The target is NHP2-like protein 1, a small RNA-binding protein. Its sequence is: LLLTNRNSADSVVNPKAYPLADATLSKTILDLVQQAANYKQLRKGANEATKTLNRGISEFIVMAADAEPLEIILHLPLLCEDKNVPYVFVRSKQALGRACGVSRPVIATSVTIKEGSQLKPQIQSVQMAIERLLV

The site under study is a largely helical surface bordered by loops. We approach it with a 121-residue nanobody, which starts as: QVQLVESGGGMVQPGGSLRLSCAASGFTVDDPGSSWVRRAPGKGPEWVSVILEDSPKSSYADSVEGRFTISRDNAKNTLYLQMNSLKPEDTALYYCARVKYPDESSAKIYWGQGTQVTVSS

The two are predicted to dock like this:
């Protein structure tokens, strides 16, 4: 019998949510987002993500593939390409919200540049992993 | 405060061209890009194209790639959609759309009244 529950591992993801992090990379990204929040290197929401890109202060952008409709955030991939900033989708806006430390869904975040950050090695590792997906 | 007004629709034969316009007001430079969305008879909305607010970078639905061009004249606060090589399946009510994000978890979509494009022999 067919399963139609969108919470299953077999759920269809909008193909425009590219690149999509696999489960392992998603966990690494969400853990880093949580650390970035703790170190005051995180801006939450599509509006804040847009602002950080325009201001040149973003290390990378994380978006949620289940934003509805997805097209409301699809300017972000275009802007990231224009600004040469790595970007990636994770599957769940609920999971991204939890990583951000809020009790509501978050459809996009920006991990920001901070001089002397203790997170720099982890940020660089994630940036490299994301760039390999965009090849 | 936000206002969007589409124009330029009409009836055209297959292979023809039309240029749609959208007069926009009430948006700032930090707002997301502008889009064209269409609704064909009996179908849901299809997001046709998006253009960034601060650059000419744009993208298109597969169904219109290579035939439609989105552009913007910031001095006139006007968004355009140049539609070439029109097909009967392009028949739809065309809207320009803008998005605002009131907070980190929500979005609000603004639409005009739409302009009808009909492609038929």
């Amino acid at each position: 019998l067919l399963l139609t529950n969108r919470n299953s591992a077999d759920s269809v993801v909008n193909p425009k949510a590219y690149p999509l992090a696999d489960a392992t990379l998603s966990k690494t990204i969400l853990d880093l987002v949580q650390q970035a929040a703790n170190y005051k290197q995180l801006r939450k929401g599509a509006n804040e993500a847009t602002k950080t890109l325009n201001r040149g202060i973003s290390e990378f952008i994380v978006m949620a593939a289940d934003a509805e409709p997805l097209e409301i955030i699809l300017h972000l991939p275009l802007l990231c390409e224009d600004k040469n900033v790595p970007y990636v989708f994770v599957r769940s806006k609920q999971a991204l919200g939890r990583a951000c430390g809020v009790s509501r869904p978050v459809i996009a975040t920006s991990v920001t540049i901070k001089e002397g950050s203790q997170l720099k090695p982890q940020i660089q590792s994630v940036q490299m992993a994301i760039e390999r997906l965009l090849v | 405060q936000v206002q969007l007004v589409e124009s330029g629709g009409g009836m055209v034969q297959p292979g023809g061209s039309l240029r749609l316009s959208c007069a926009a007001s009430g948006f700032t430079v930090d707002d997301p890009g502008s889009s064209w969305v269409r609704r064909a008879p009996g179908k849901g909305p299809e997001w046709v194209s998006v253009i960034l607010e601060d650059s000419p970078k744009s993208s298109y639905a597969d169904s219109v790639e290579g035939r439609f061009t989105i552009s913007r004249d910031n001095a006139k606060n006007t968004l355009y959609l140049q539609m070439n090589s029109l097909k009967p399946e392009d028949t739809a009510l065309y809207y320009c759309a803008r998005v605002k994000y009131p907070d980190e978890s929500s979005a609000k979509i603004y639409w005009g009244q739409g302009t009808q494009v009909t492609v038929s022999s």

Numbering runs sequentially along each chain rather than following an antibody scheme. On the target, a helix presents Ile72, His75, Leu78, Leu79 and Asp82, while Lys44 and the loop around Arg104 form a second patch. All structures and outcomes below are computed predictions, unverified by experiment. Each round alters the parent sequence, meaning the best binder so far, and is compared with it.

We begin with L52V in CDR2, a change that seems to hurt predicted binding. The binder's Leu52 rests against target Leu78, Leu79 and Asp82. Valine keeps both leucines and picks up His75, but loses Asp82. Shorter and branched closer to the backbone, it probably fits this stretch of helix less well, so leucine stays.

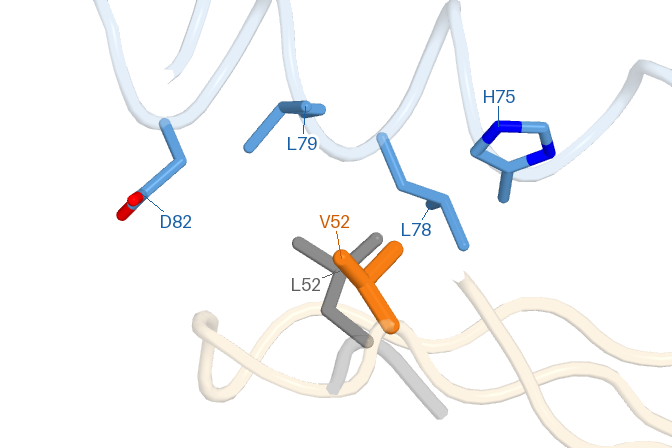
L52V near target His75, Leu78, Leu79 and Asp82, with the old side chain gray, the new one orange and target residues blue. In every panel, a dashed line is a polar contact in that particular model; the discussion ignores those that don't recur across predictions.

Following P32E in CDR1 with D54E and S55K in CDR2, the modelled complex shows roughly unchanged binding. Binder Glu32 meets target His75 as proline does, and position 54 has no lasting contact either way. The new Lys55 forms a salt bridge with target Asp82, while binder Asp30 leaves target Lys51. Notice that adding a salt bridge does not guarantee a net gain. The parent sequence stands.

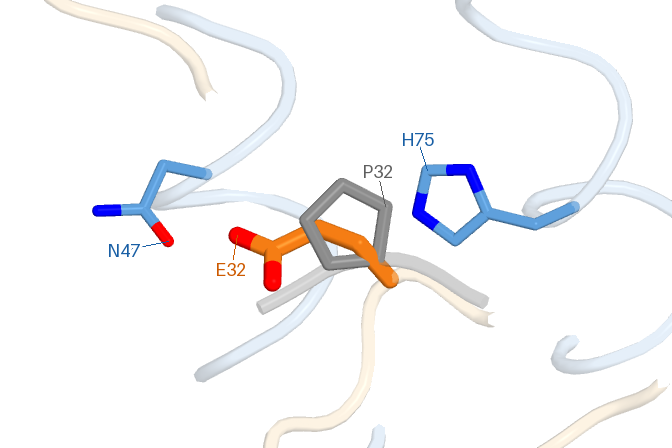
P32E beside target Asn47 and His75.

By the model's reckoning, the CDR3 variant E104D is about as good a binder as the parent sequence. Both acids lie against target Lys44 and pair with target Arg104, so one methylene seems to matter little here. Glutamate is retained.

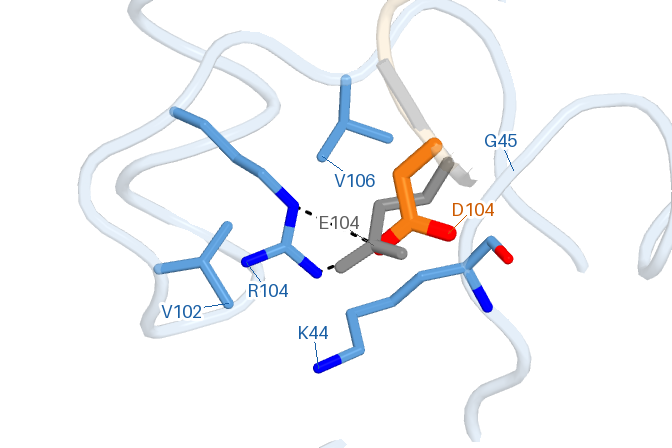
E104D among target Lys44, Val102, Arg104 and Val106.

The next round combines G33I, S58G and S105G, and versus the parent sequence it is predicted to bind far worse. Beforehand, binder Gly33 and Ser58 only graze target His75 and Leu78, respectively, and binder Ser105 sits against target Arg104 and Pro105. The variant cannot be placed reliably on the target, leaving no new contacts to read. Adding or removing glycine alters backbone freedom and may disturb the loops, but we cannot blame any one substitution. All three are dropped.

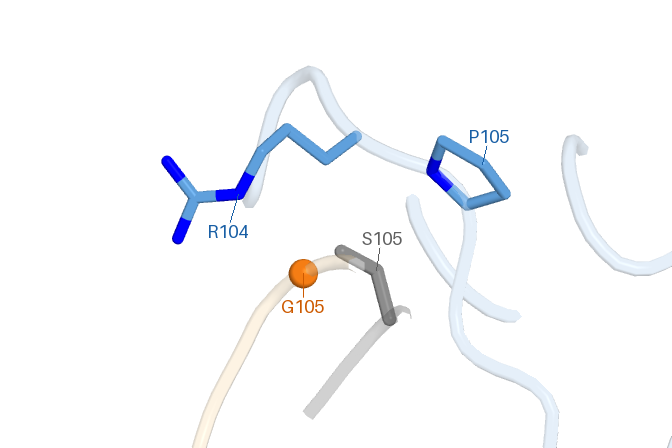
S105G with target Arg104 and Pro105.

The CDR2 substitution S58A is classed as enhancing predicted affinity. Serine and alanine both merely brush target Leu78, so the contacts do not explain the gain. Perhaps a small side chain without a hydroxyl suits the local conformation of the binder. Ala58 enters the parent sequence.

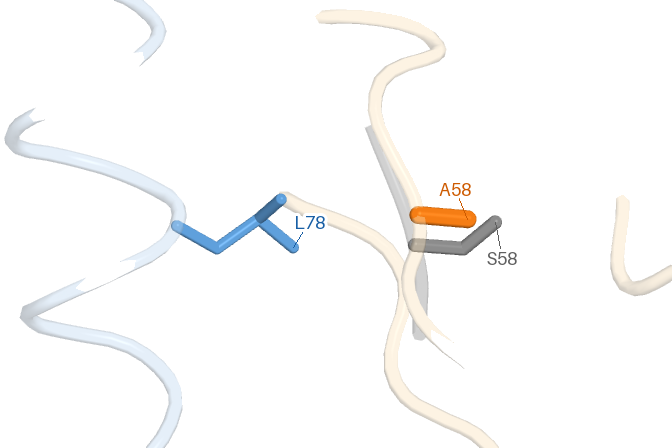
S58A near target Leu78.

The E104Y change in CDR3 seems to help predicted binding. In the current parent sequence, binder Glu104 touches target Lys44 and Val106 without showing the earlier salt bridge. Tyrosine keeps those neighbors and adds target Val102 and Arg104. An aromatic ring plausibly suits this patch because valines and the long stems of lysine and arginine all offer nonpolar surface. Nearby, binder Ser105 exchanges its packing against target Pro105 for a hydrogen bond to that residue's backbone. Binder Ser55 loses a hydrogen bond to target Asp82, and binder Tyr101 loses touch with target Ile107, but Tyr104 is carried forward.

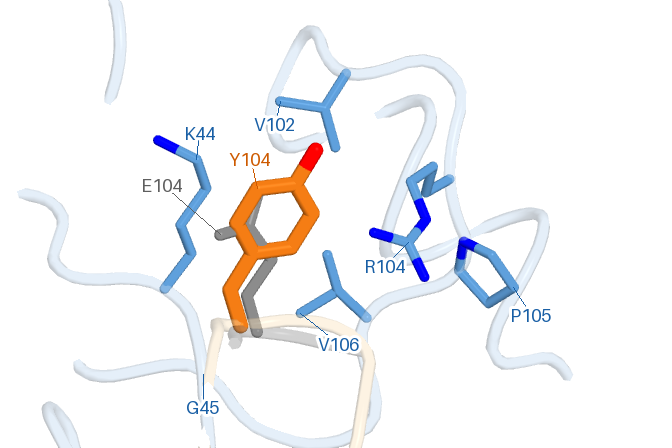
E104Y among target Lys44, Val102, Arg104, Pro105 and Val106.

Following P32Y in CDR1, the modelled complex shows severely impaired binding. Binder Pro32 leans on target His75, whereas tyrosine finds no stable partner and the whole nanobody shifts. In the new pose, binder Tyr104 makes a backbone-to-backbone hydrogen bond with target Ile107. Binder Ser105 lies against target Pro105 again, but loses its hydrogen bond there and its contact with target Arg104. The ring may be too bulky for the original arrangement, and proline stays.

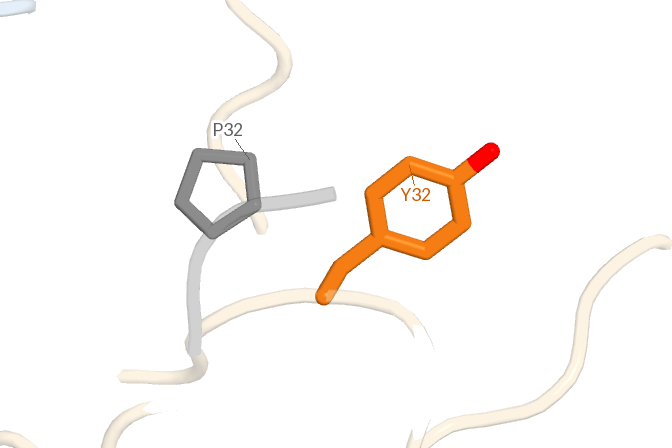
P32Y, with the old binder overlaid on the new pose and no target residue near enough to draw.

By the model's reckoning, the variant carrying V50L in CDR2 with Y104W and I109F in CDR3 is a weaker binder than the parent sequence. Leu50 presses on target His75 and Leu78, which valine only skims. Trp104 keeps tyrosine's partners, and Phe109 keeps isoleucine's, target Pro69 and Ile72. Meanwhile, binder Ser105 moves its hydrogen bond from the backbone of target Pro105 to target Arg104. Larger side chains thus reach no new partners, though the source of the loss is unresolved. None is kept.

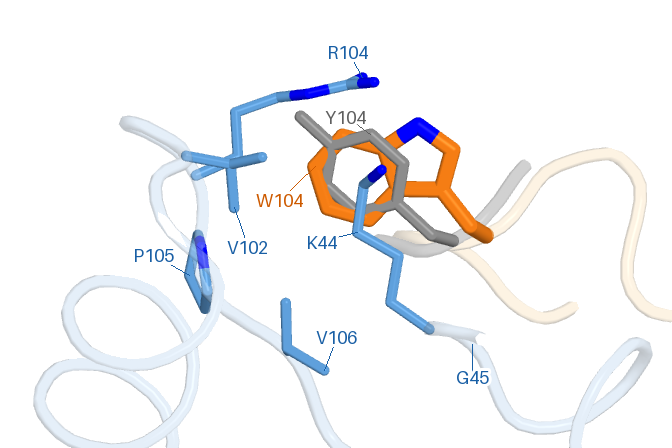
Y104W among target Lys44, Val102, Arg104, Pro105 and Val106.

Versus the parent sequence, A58F in CDR2 is predicted to bind far worse. Despite its size, phenylalanine has as little contact with target Leu78 as alanine does. The losses appear elsewhere: binder Leu52 parts from target Asp82, and binder Tyr104 from target Arg104. Bulk at 58 may therefore disturb how other residues sit. Alanine remains.

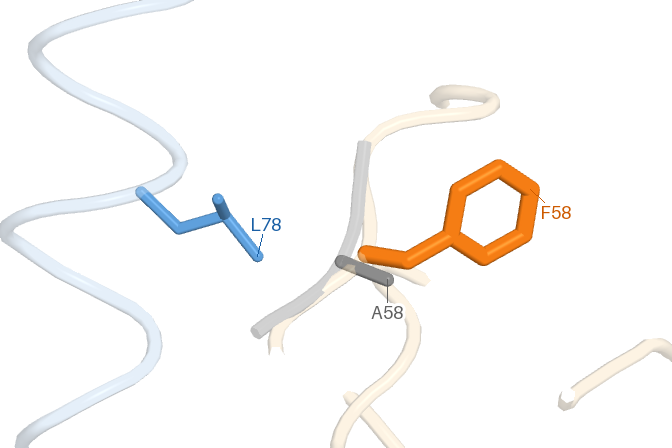
A58F near target Leu78.

The CDR2 substitution L52Y is classed as sharply reducing predicted affinity. Tyrosine keeps target Leu78 and Leu79, adds His75 and hydrogen-bonds to Asn54, but gives up Asp82. Binder Trp47 also reaches target Pro69, and binder Lys57 forms a salt bridge with target Asp82. More contacts evidently need not mean a better fit. Both valine and tyrosine at 52 lose the Asp82 contact, suggesting that leucine's particular shape matters, and it is retained.

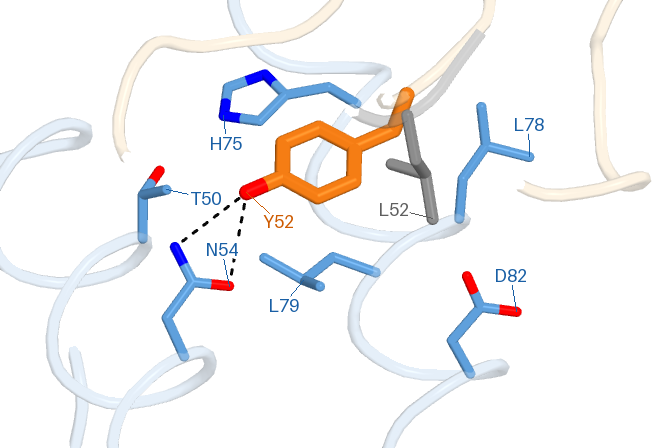
L52Y with target Asn54, His75, Leu78, Leu79 and Asp82.

Taken together, D30L in CDR1 with V50Y and A58M in CDR2 seem to hurt predicted binding. Leu30 loses aspartate's contact with target Lys51. Tyr50 settles on target His75 but no longer skims Leu78, and Met58 has no steady partner. Binder Leu52 also trades target Asp82 for His75. This fits the idea that bulk at 58 is costly, although the other substitutions could contribute. The parent sequence is unchanged.

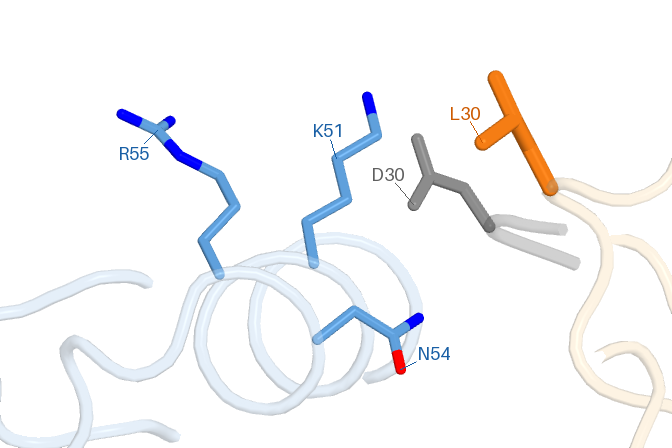
D30L near target Lys51, Asn54 and Arg55.

Following D30Q in CDR1 with V99F and D103Q in CDR3, the computed complex shows greatly impaired binding. In the parent sequence, Asp30 touches target Lys51, Val99 rests on target Ile72, and Asp103 forms a salt bridge with target Arg104. No trustworthy pose emerges for the variant. Removing acids near basic residues could be responsible, as could crowding Ile72, and this round cannot separate the two. The set is discarded.

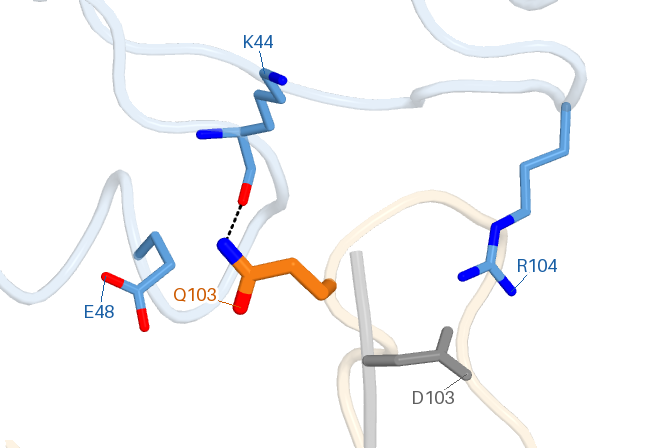
D103Q with target Lys44, Glu48 and Arg104.

By the model's reckoning, the CDR2 variant A58Y is a weaker binder than the parent sequence. Like alanine, tyrosine hardly reaches target Leu78, and binder Leu52 again swaps target Asp82 for His75. The penalty is smaller than with phenylalanine, but every variant with a large residue at 58 loses that same Asp82 contact, which points to an indirect effect on CDR2 packing. We keep Ala58.

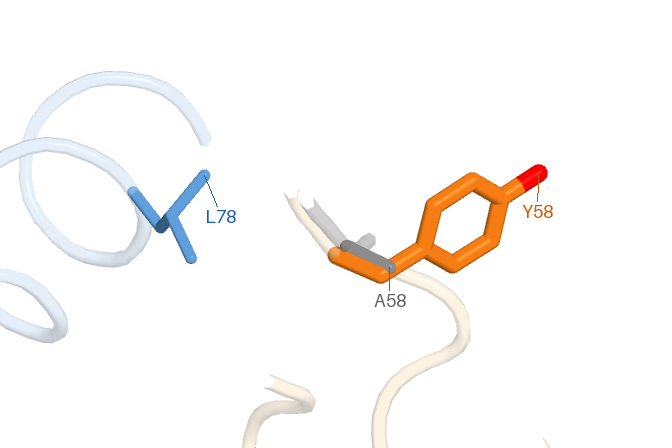
A58Y near target Leu78.

Versus the parent sequence, P32Q in CDR1 is expected to bind about equally well. Glutamine preserves proline's contact with target His75 and adds Thr50, to no clear benefit. Together with the earlier glutamate and tyrosine variants, this suggests that position 32 accepts a slender, flexible chain more readily than an aromatic ring. Proline is kept.

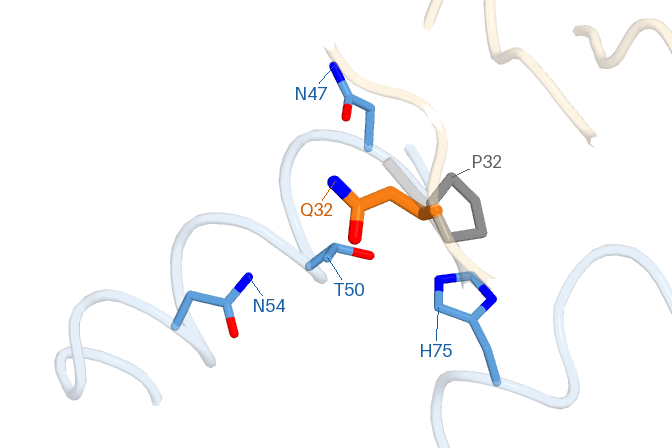
P32Q with target Asn47, Thr50, Asn54 and His75.

The CDR2 combination of E53A, D54K and K57R is classed as enhancing predicted affinity. Position 53 has no steady target contact before or after. Binder Asp54 lies close to the like-charged target Asp82, whereas Lys54 just brushes target Asn54. Arg57 keeps lysine's contact with target Asp82 and adds Leu78. A reasonable inference is that a more positive loop relieves repulsion at the acidic end of the helix while arginine extends the packing, though no substitution can be credited alone. All three join the parent sequence.

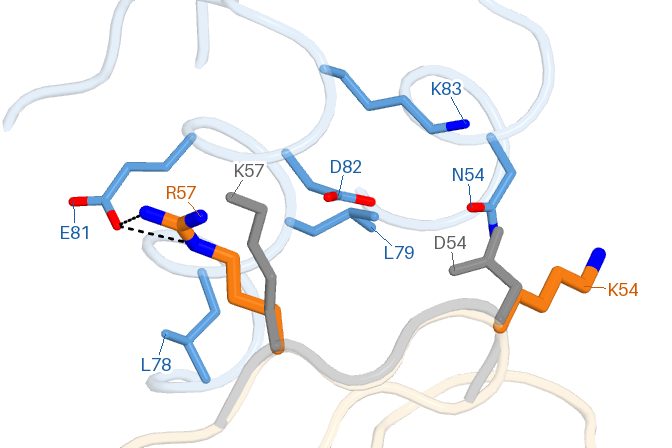
K57R and D54K near target Asn54, Leu78, Glu81 and Asp82.

The S105N change in CDR3 seems to hurt predicted binding. Asparagine still touches target Arg104 but lacks serine's hydrogen bond to the backbone of target Pro105, and binder Tyr104 loses its own contact with Arg104. The short hydroxyl side chain probably meets that backbone at a geometry the longer amide cannot match. Serine stays.

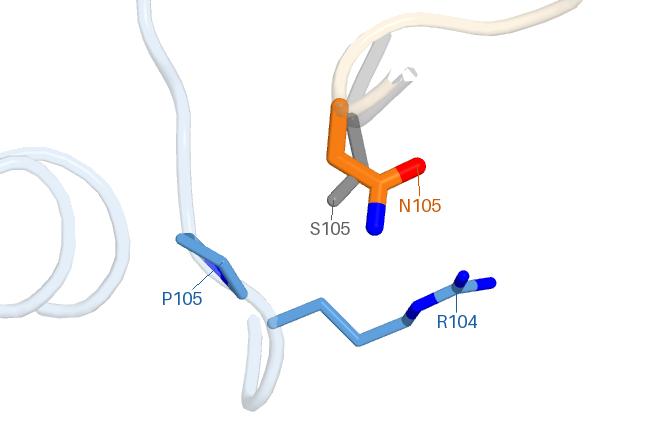
S105N beside target Arg104 and Pro105.

The best design overall carries E53A, D54K, K57R, S58A and E104Y. It is predicted to bind far better than the starting nanobody, with a confidently modelled interface. Its sequence is: QVQLVESGGGMVQPGGSLRLSCAASGFTVDDPGSSWVRRAPGKGPEWVSVILAKSPRASYADSVEGRFTISRDNAKNTLYLQMNSLKPEDTALYYCARVKYPDYSSAKIYWGQGTQVTVSS

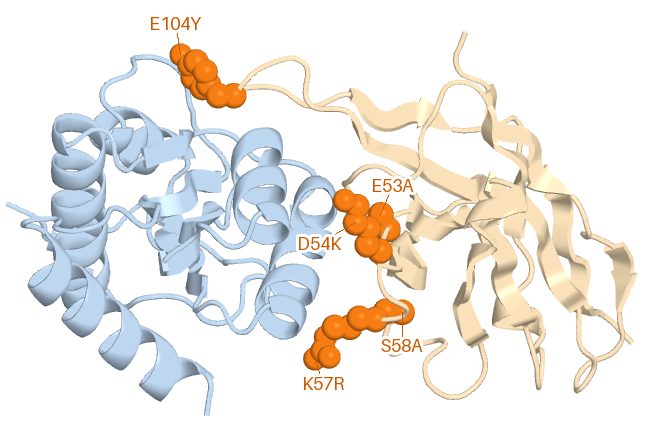
The whole final complex, with the target pale blue, the binder pale orange and side chains that differ from the start as orange spheres.

What does this target want from a binder? Along the helix, the predictions favor closely fitted, mostly nonpolar packing. Binder Leu52 covers target Leu78, Leu79 and Asp82, binder Pro32 meets target His75, and binder Val99 and Ile109 rest on target Ile72. Binder Tyr101 contacts target Ala46, Asn47 and His75 and hydrogen-bonds to the Ile72 backbone, while binder Trp47 and Ser59 meet target Glu71 and Leu78, respectively. These last three binder positions are never varied, so their preferences remain untested.

Near target Asp82, the predictions favor a less acidic CDR2, with Ala53, Lys54 and Arg57 taken as a set, and a small alanine at 58. At the second patch, they favor binder tyrosine over an acid at 104, flanked by Asp103 pairing with target Arg104 and Ser105 bonding to the target backbone. They disfavor aromatic bulk at binder positions 32 and 58, valine or tyrosine at 52, and asparagine at 105.